The target is the acyl carrier protein from Actinomycetes, and the binder is an antibody Fv.

Target sequence: MKVDEELVRILVDDLDLDEAAVRPEHSLEDAGLDSLSIVELSVSLSSQLGVEISEEDLVSAATVGDIDRMVAERRGNGPTRP
Starting design, heavy chain then light chain: VH: QVQLQQSGPELEKPGASVKISCKASGYTSKRSVSNWVKQSHGKSLEWIGLIFPKTGLPSYNQKFRGKATLTVDKSSSTAYMDLLSLTSEDSAVYFCARMEGNSISMAYWGSGTPVTVSS VL: DIELTQSPAIMSASPGEKVTMTCSASSSVSEVHWYQQKSGTSPKRWIYDTSNLASGVPGRFSGSGSGNSYSLTISSVEAEDDATYYCQQGRGKTATFGSGTKVEIK

This is the structural model for those sequences.
Amino acid sequence: MKVDEELVRILVDDLDLDEAAVRPEHSLEDAGLDSLSIVELSVSLSSQLGVEISEEDLVSAATVGDIDRMVAERRGNGPTRP
Amino acid sequence: QVQLQQSGPELEKPGASVKISCKASGYTSKRSVSNWVKQSHGKSLEWIGLIFPKTGLPSYNQKFRGKATLTVDKSSSTAYMDLLSLTSEDSAVYFCARMEGNSISMAYWGSGTPVTVSS
Amino acid sequence: DIELTQSPAIMSASPGEKVTMTCSASSSVSEVHWYQQKSGTSPKRWIYDTSNLASGVPGRFSGSGSGNSYSLTISSVEAEDDATYYCQQGRGKTATFGSGTKVEIK
């Protein structure tokens, strides 16, 4: 499973996270996300991807993969497959 | 140490606009955020918004949307706030403040820019 | 949005007294920060992440709390502590300041 390329760009280029640490199985701490970077992530998702995820929801994510899933859910407006 | 130097006092008429600057100098961490805070005469502090210098992305207190616009000039390490359509309610001292590192506390503060809106 | 209510709004103390002021949040927050502002000056970060003293802050100051309730304590006030103290939290792409506690030293 791969993290979405636009999310990786935000995490690596904008937030200066290590690309090697941005893996779907990594915890937020292992990826290098902290209180201030979570604020920046929330702002970047809203302004750059049009995705609204609160800081509260972001900090509740166990892994980067969970964040990727949250982003995909808010961007995907097509019908889900039964 | 970061030092924040703000532009000088402003005296304006109702309906005018003003642009306030805040230049950072000295050592800064890789992760820093510029904040703006309003303090009306003898009153509490009101957070206006923040802006990330690297990306130029702002976030606003809903009360100040349409009133304040935040921008940055990355090359000069200067943050700006435009106040639009001034009224007497905009008379205040405006501070810039910086979050640094991994804390959402405002580690450094400018000396403040008084704005007076007269009739 | 989270509201921070500070209590008391104003207090008087004599040198040597212990003072405690509180910051109550309308919903749970992770931490609060405290700023000291003397009349005519800009705020200074005083306590951050609930309990860490900022550089140069005297050891008579302490911070504590969790969830909805936070406090700043001065174990033995001194004349230089005459100031207004503001709490602040940051959550939800916003920051919020409390209404302030003005400490007057007599």

Everything below, structures and outcomes alike, was computed rather than measured: the binding predictions come from a model's own score for the interface.

The first step made one change, L57Y in the second heavy-chain CDR loop (numbering is sequential along each chain). It was predicted to be tolerated, with binding about the same, so the working design stayed as it was. Heavy-chain L57 had lain against S44, S47 and Q48 on a target helix. Y57 covered the same three residues and added a hydrogen bond to Q48. Tyrosine is large and partly greasy, with a polar hydroxyl, so it probably kept the contact that leucine made. The extra hydrogen bond brought no predicted gain.

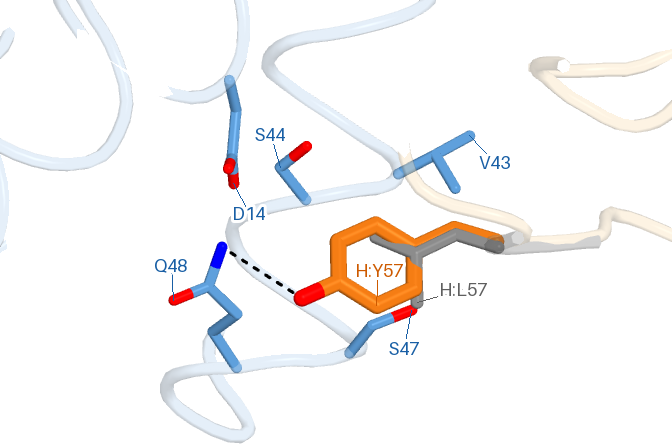
Heavy-chain L57Y, with the old side chain in gray, the new one in orange, and target residues D14, V43, S44, S47 and Q48 in blue. These views use one predicted model apiece and draw its polar contacts as dashes; the text goes by what most predictions agree on, which may be fewer bonds.

Next came two changes together: heavy-chain R31K in the first CDR loop and light-chain K93R in the third. The pair was predicted to be tolerated, and neither was carried forward. Heavy-chain R31 had bonded to the backbone of the target's L15, touched L36 and S37, and formed a salt bridge with E40. K31 kept only a salt bridge, now with D34. On the light chain, R93 held K93's contacts with S42 and V43 and its salt bridge with E52, and gained a hydrogen bond to S46. Both changes preserved positive charge, which probably matters beside so many acidic target residues. Because they were made together, a small loss at one site could be hiding a small gain at the other.

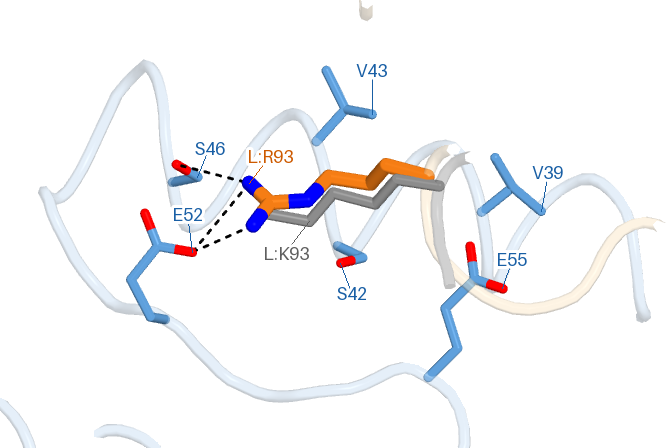
Light-chain K93R, with target residues V39, S42, V43, S46, E52 and E55.

Another pair followed, heavy-chain N102Y and light-chain G92K, both in third CDR loops. Together they were predicted to bind worse, and the working design was kept. The listed contacts don't say why: Y102 still rested against the target's D34, as N102 had, and K92 kept the backbone hydrogen bond to E55 that G92 had made. Nor can the blame be assigned to either change, since they were tested only as a pair.

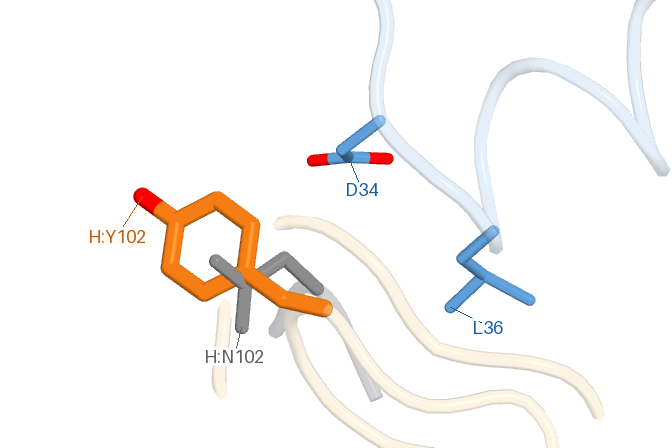
Heavy-chain N102Y, with target residues D34 and L36.

Light-chain E31N, in the first CDR loop, was the next change. No real difference in binding was predicted, so it counts as tolerated and was not adopted. Neither E31 nor N31 held a lasting contact with the target. Swapping a negative side chain for a neutral polar one at the edge of an interface probably has little to act on.

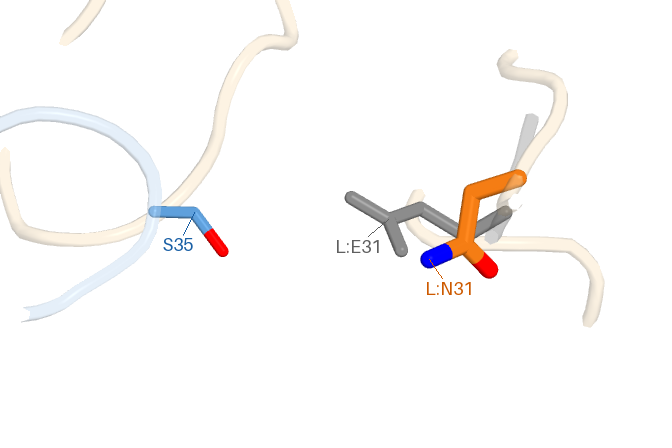
Light-chain E31N, with target residue S35.

The step after that placed a lysine in the third heavy-chain CDR loop, G101K. This was predicted to be advantageous, and the working design now carried K101. G101 had only grazed the target's L36; K101 grazed L36 and D34. A positive side chain near an acidic residue is a plausible source of the gain, though the contact was light and no salt bridge was listed. Heavy-chain R31 also lost its contacts with L36 and S37, so the improvement did not come from simply adding contacts.

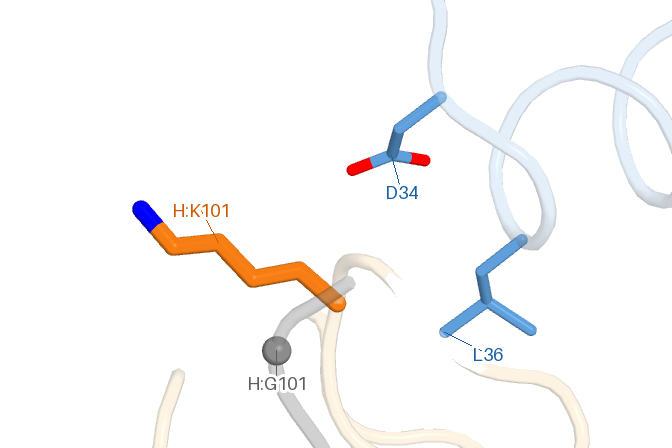
Heavy-chain G101K, with target residues D34 and L36.

On that new background, heavy-chain F52Y and light-chain G92F were tried together. The pair was predicted to be severely damaging, and both were dropped. Heavy-chain F52 had sat against V39, E40 and V43 on the target helix, while light-chain G92 had given a backbone hydrogen bond to E55. With both changes in place, the model no longer settled on a trustworthy arrangement of the two proteins, so there are no new contacts to interpret. The tyrosine hydroxyl may have suited that partly greasy patch poorly, or the bulky phenylalanine may have crowded the light-chain loop; the pair cannot tell us which.

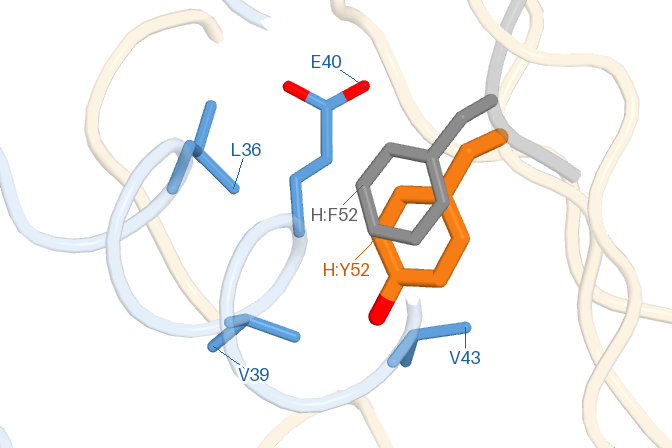
Heavy-chain F52Y, with target residues L36, V39, E40 and V43.

Position 57 of the heavy chain came up again, this time as L57A. It was predicted to bind far worse, and L57 stayed. In the working design L57 lay against the target's V43, S44 and S47, whereas A57 only brushed V43 and S47. Heavy-chain M99, in another loop, also lost its contact with L36. Alanine is probably too small to fill the space that leucine occupied. Alongside the tolerated tyrosine, this suggests that bulk matters more here than a strictly greasy side chain.

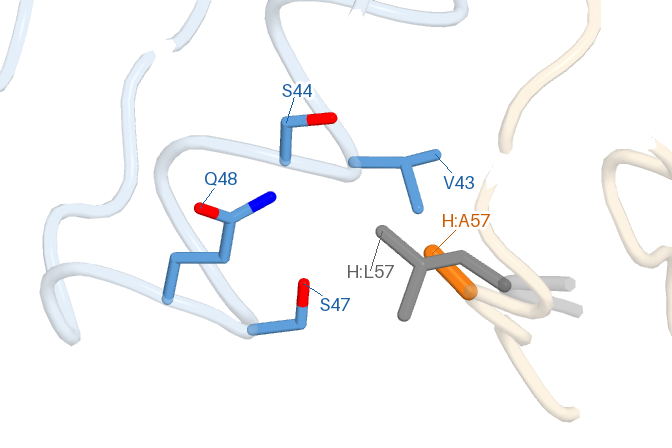
Heavy-chain L57A, with target residues V43, S44, S47 and Q48.

Light-chain K93Q removed a positive charge from the third CDR loop. Even so, it was predicted to be tolerated, with binding about the same, and K93 was retained. K93 had made a salt bridge with the target's E52, a hydrogen bond to S42, contact with S42 and V43, and a backbone hydrogen bond to E55. Q93 kept just the hydrogen bond to S42, while heavy-chain R31 regained contact with S37. Glutamine is polar but uncharged, so the E52 salt bridge, tidy as it looks, seems not to be essential in the model.

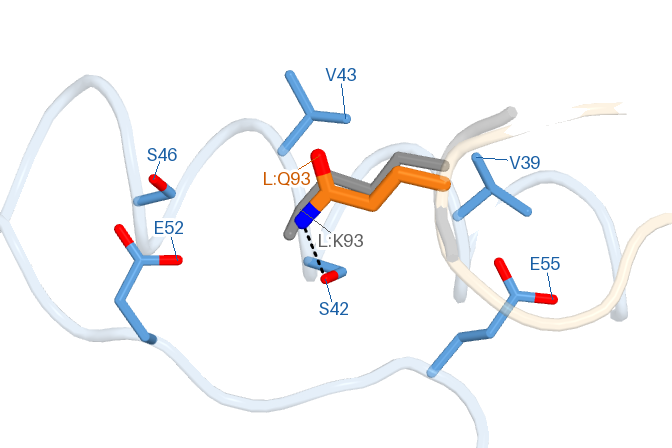
Light-chain K93Q, with target residues V39, S42, V43, S46, E52 and E55.

Then heavy-chain K54H was tested in the second CDR loop. The change was predicted to be damaging and was not kept. K54 had used its side chain to bond to the backbone of the target's D13 and to form a salt bridge with D16. H54 had neither, resting against D14 instead. Histidine is mostly uncharged at neutral pH, so it is probably a weaker partner than lysine for this cluster of aspartates.

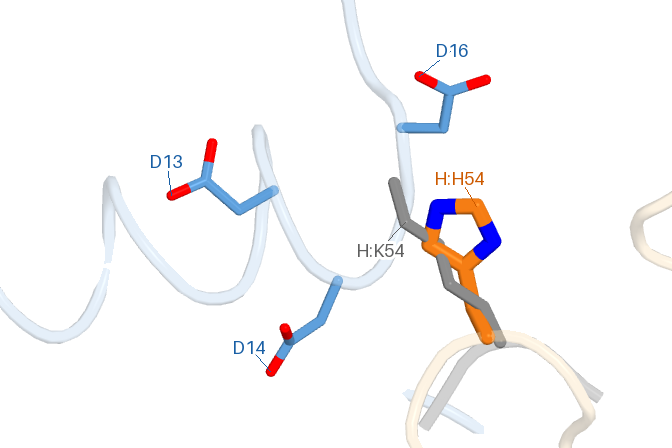
Heavy-chain K54H, with target residues D13, D14 and D16.

Light-chain G92Y tested a large aromatic residue at a position already seen in two pairs, this time alone. It was predicted to be tolerated but offered no gain, so G92 remained. Y92 kept the hydrogen bond to E55 that G92 had made. That bond comes from the binder's backbone, which probably explains why it could survive a change of side chain.

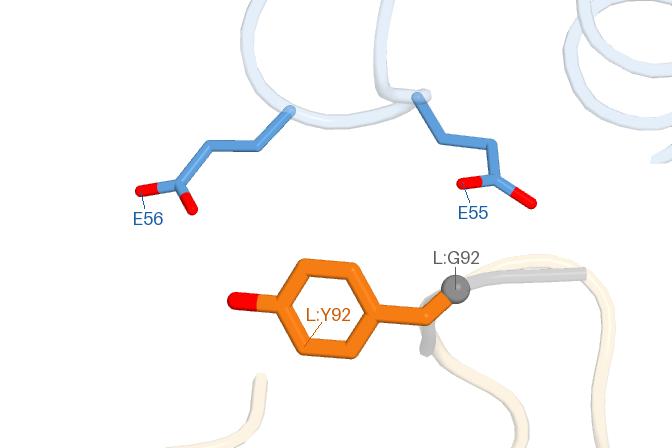
Light-chain G92Y, with target residues E55 and E56.

Heavy-chain P58G, next to L57, was the following change. It was predicted to bind better, and G58 joined K101 in the working design. The contacts don't explain this one: P58 had only skimmed the target's V43, and G58 did the same. Glycine gives a backbone more freedom than proline does, so the loop may have settled more comfortably, but nothing in the contacts confirms that.

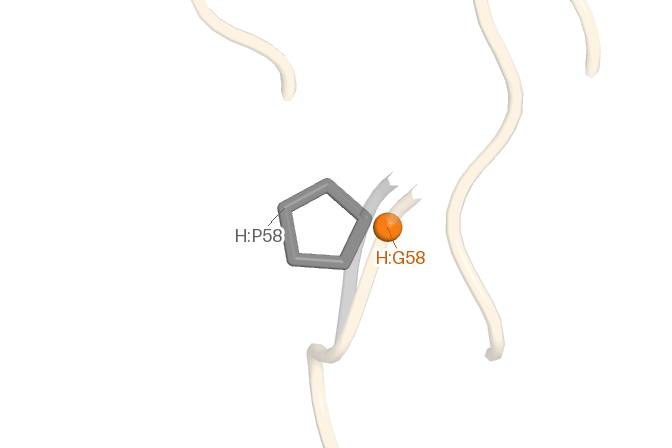
Heavy-chain P58G; no target residue is close enough to be drawn.

With that in place, light-chain R91S was tried by itself. It was predicted to be damaging, so R91 stayed for the time being. R91 had formed a salt bridge with the target's E56, and S91 held no lasting contact. Serine is short and uncharged, so it could not replace that interaction. Heavy-chain R31 shifted as well, giving up its bond to the D14 backbone, its contact with L15 and its salt bridge with D16 in exchange for a salt bridge with D34. Either loss could account for the result.

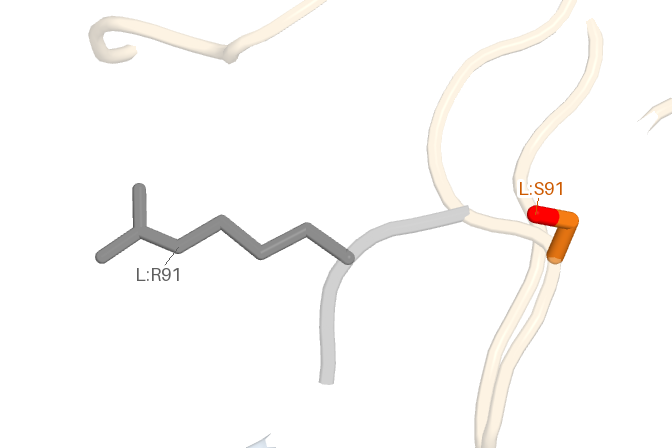
Light-chain R91S, with the old binder laid onto the new pose; no target residue is close enough to be drawn.

Heavy-chain E100D shortened an acidic side chain in the third CDR loop while keeping its charge. Binding was predicted to be worse, and E100 was kept. E100 had lightly touched the target's L36, and D100 touched nothing for long. The larger differences lay elsewhere: heavy-chain R31 lost its D14 backbone bond and D16 salt bridge, and N102 lost a backbone hydrogen bond to D34. New light-chain contacts, from R91 and K93 to E55 and from K93 to S42, did not make up for this. The shorter side chain may have altered how the loop sat, though that is only a guess.

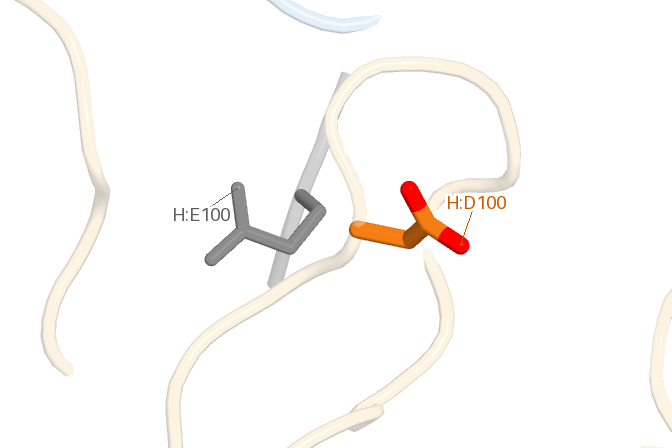
Heavy-chain E100D, with the old binder laid onto the new pose; no target residue is close enough to be drawn.

Light-chain R91S then returned, now accompanied by its neighbor G92N. Together they were predicted to be advantageous, and both entered the working design. S91 only skimmed the target's E55, and the E56 salt bridge was gone, while N92 kept the backbone hydrogen bond to E55. Since R91S alone had been predicted to be damaging, N92 evidently made the difference in this context. How it did so is not visible in the contacts, and G92N was never tried without S91.

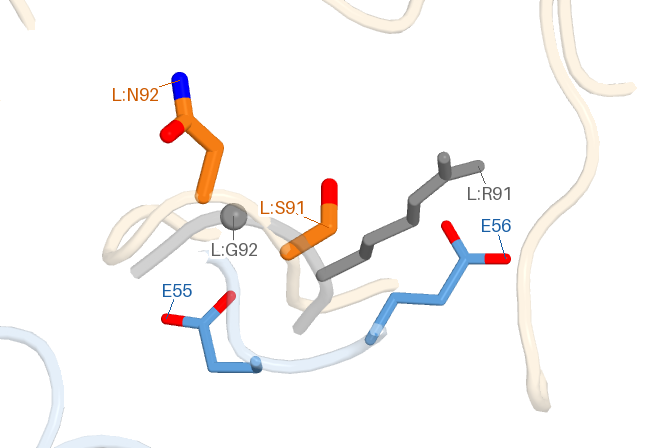
Light-chain R91S and G92N, with target residues E55 and E56.

Heavy-chain S32Y put a large aromatic ring into the first CDR loop, right beside R31. It was predicted to bind worse and was left out. Neither S32 nor Y32 held a lasting contact with the target, but R31 lost its bond to the D14 backbone, its contact with L15 and its salt bridge with D16. The bulk of tyrosine probably disturbed its neighbor.

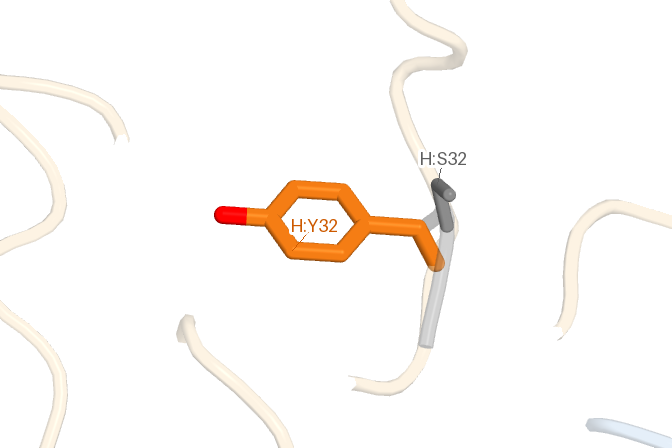
Heavy-chain S32Y; no target residue is close enough to be drawn.

Last came heavy-chain G58H, a return to the position where glycine had replaced proline. The change was predicted to be damaging, and G58 stayed. H58 skimmed V43 just as G58 had, but R31 again lost its D14 and D16 interactions, and L57 lost contact with S47. A larger side chain here probably disturbed the surrounding loops without earning a contact of its own.

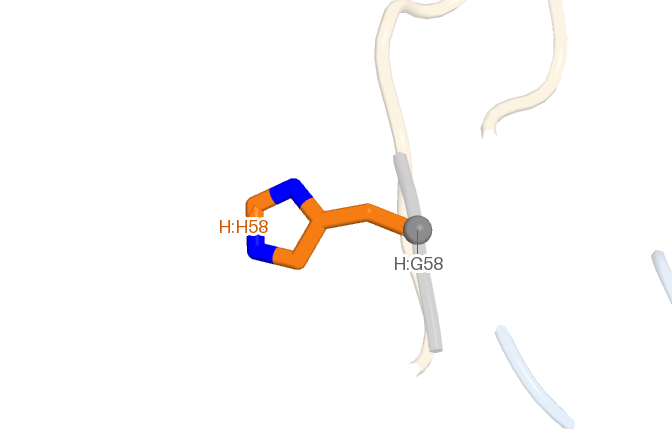
Heavy-chain G58H; no target residue is close enough to be drawn.

The best design overall was therefore the one carrying heavy-chain P58G and G101K with light-chain R91S and G92N. It was predicted to bind far better than the starting design, with a confidently modelled interface.

Final design, heavy chain then light chain: VH: QVQLQQSGPELEKPGASVKISCKASGYTSKRSVSNWVKQSHGKSLEWIGLIFPKTGLGSYNQKFRGKATLTVDKSSSTAYMDLLSLTSEDSAVYFCARMEKNSISMAYWGSGTPVTVSS VL: DIELTQSPAIMSASPGEKVTMTCSASSSVSEVHWYQQKSGTSPKRWIYDTSNLASGVPGRFSGSGSGNSYSLTISSVEAEDDATYYCQQGSNKTATFGSGTKVEIK

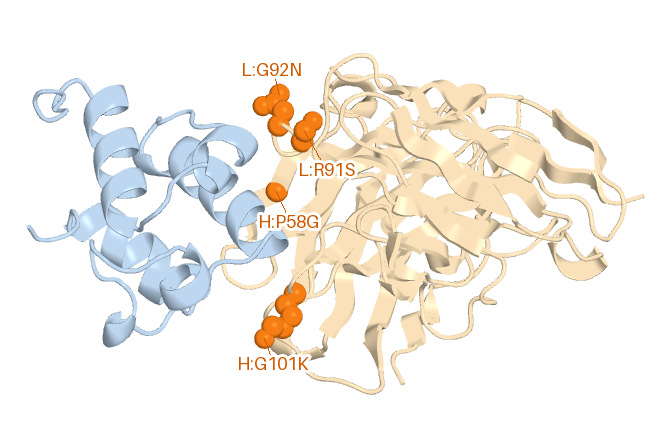
The whole final complex, with the target in pale blue, the binder in pale orange, and the side chains that differ from the start as orange spheres.

So what does this target seem to want? Its binding face combines a greasy helix strip (L36, V39, V43) with many acidic residues, and the predictions favor a binder that serves both.

For the acids, the heavy chain does most of the work. K54 should stay a lysine, since histidine was predicted to be worse. R31 reaches D14, L15, D16 and E40 in the final model, and several damaging changes elsewhere coincided with the loss of some of those contacts. A positive charge looks right there, although lysine was tested only as part of a pair. K101 near D34 was a predicted gain. Light-chain K93 is more forgiving, as glutamine was tolerated there.

For the greasy strip, keep a sizeable side chain at heavy-chain 57: leucine and tyrosine both served, and alanine did not. F52, V33, M99 and I104 also cover this region, but only F52 was changed, and only alongside another change, so its need for phenylalanine is likely rather than shown.

Some positions matter without touching much. Heavy-chain 58 favored glycine over both proline and histidine, S32 was better left small, and E100 better left at full length. In the light chain, S91 was favorable only together with N92. Position 92 accepted tyrosine alone, while lysine and phenylalanine appeared only in pairs that did poorly, so their own effects remain open.

What the predictions advise against is trimming L57, giving up the charge at K54, and adding bulk beside R31 or at position 58.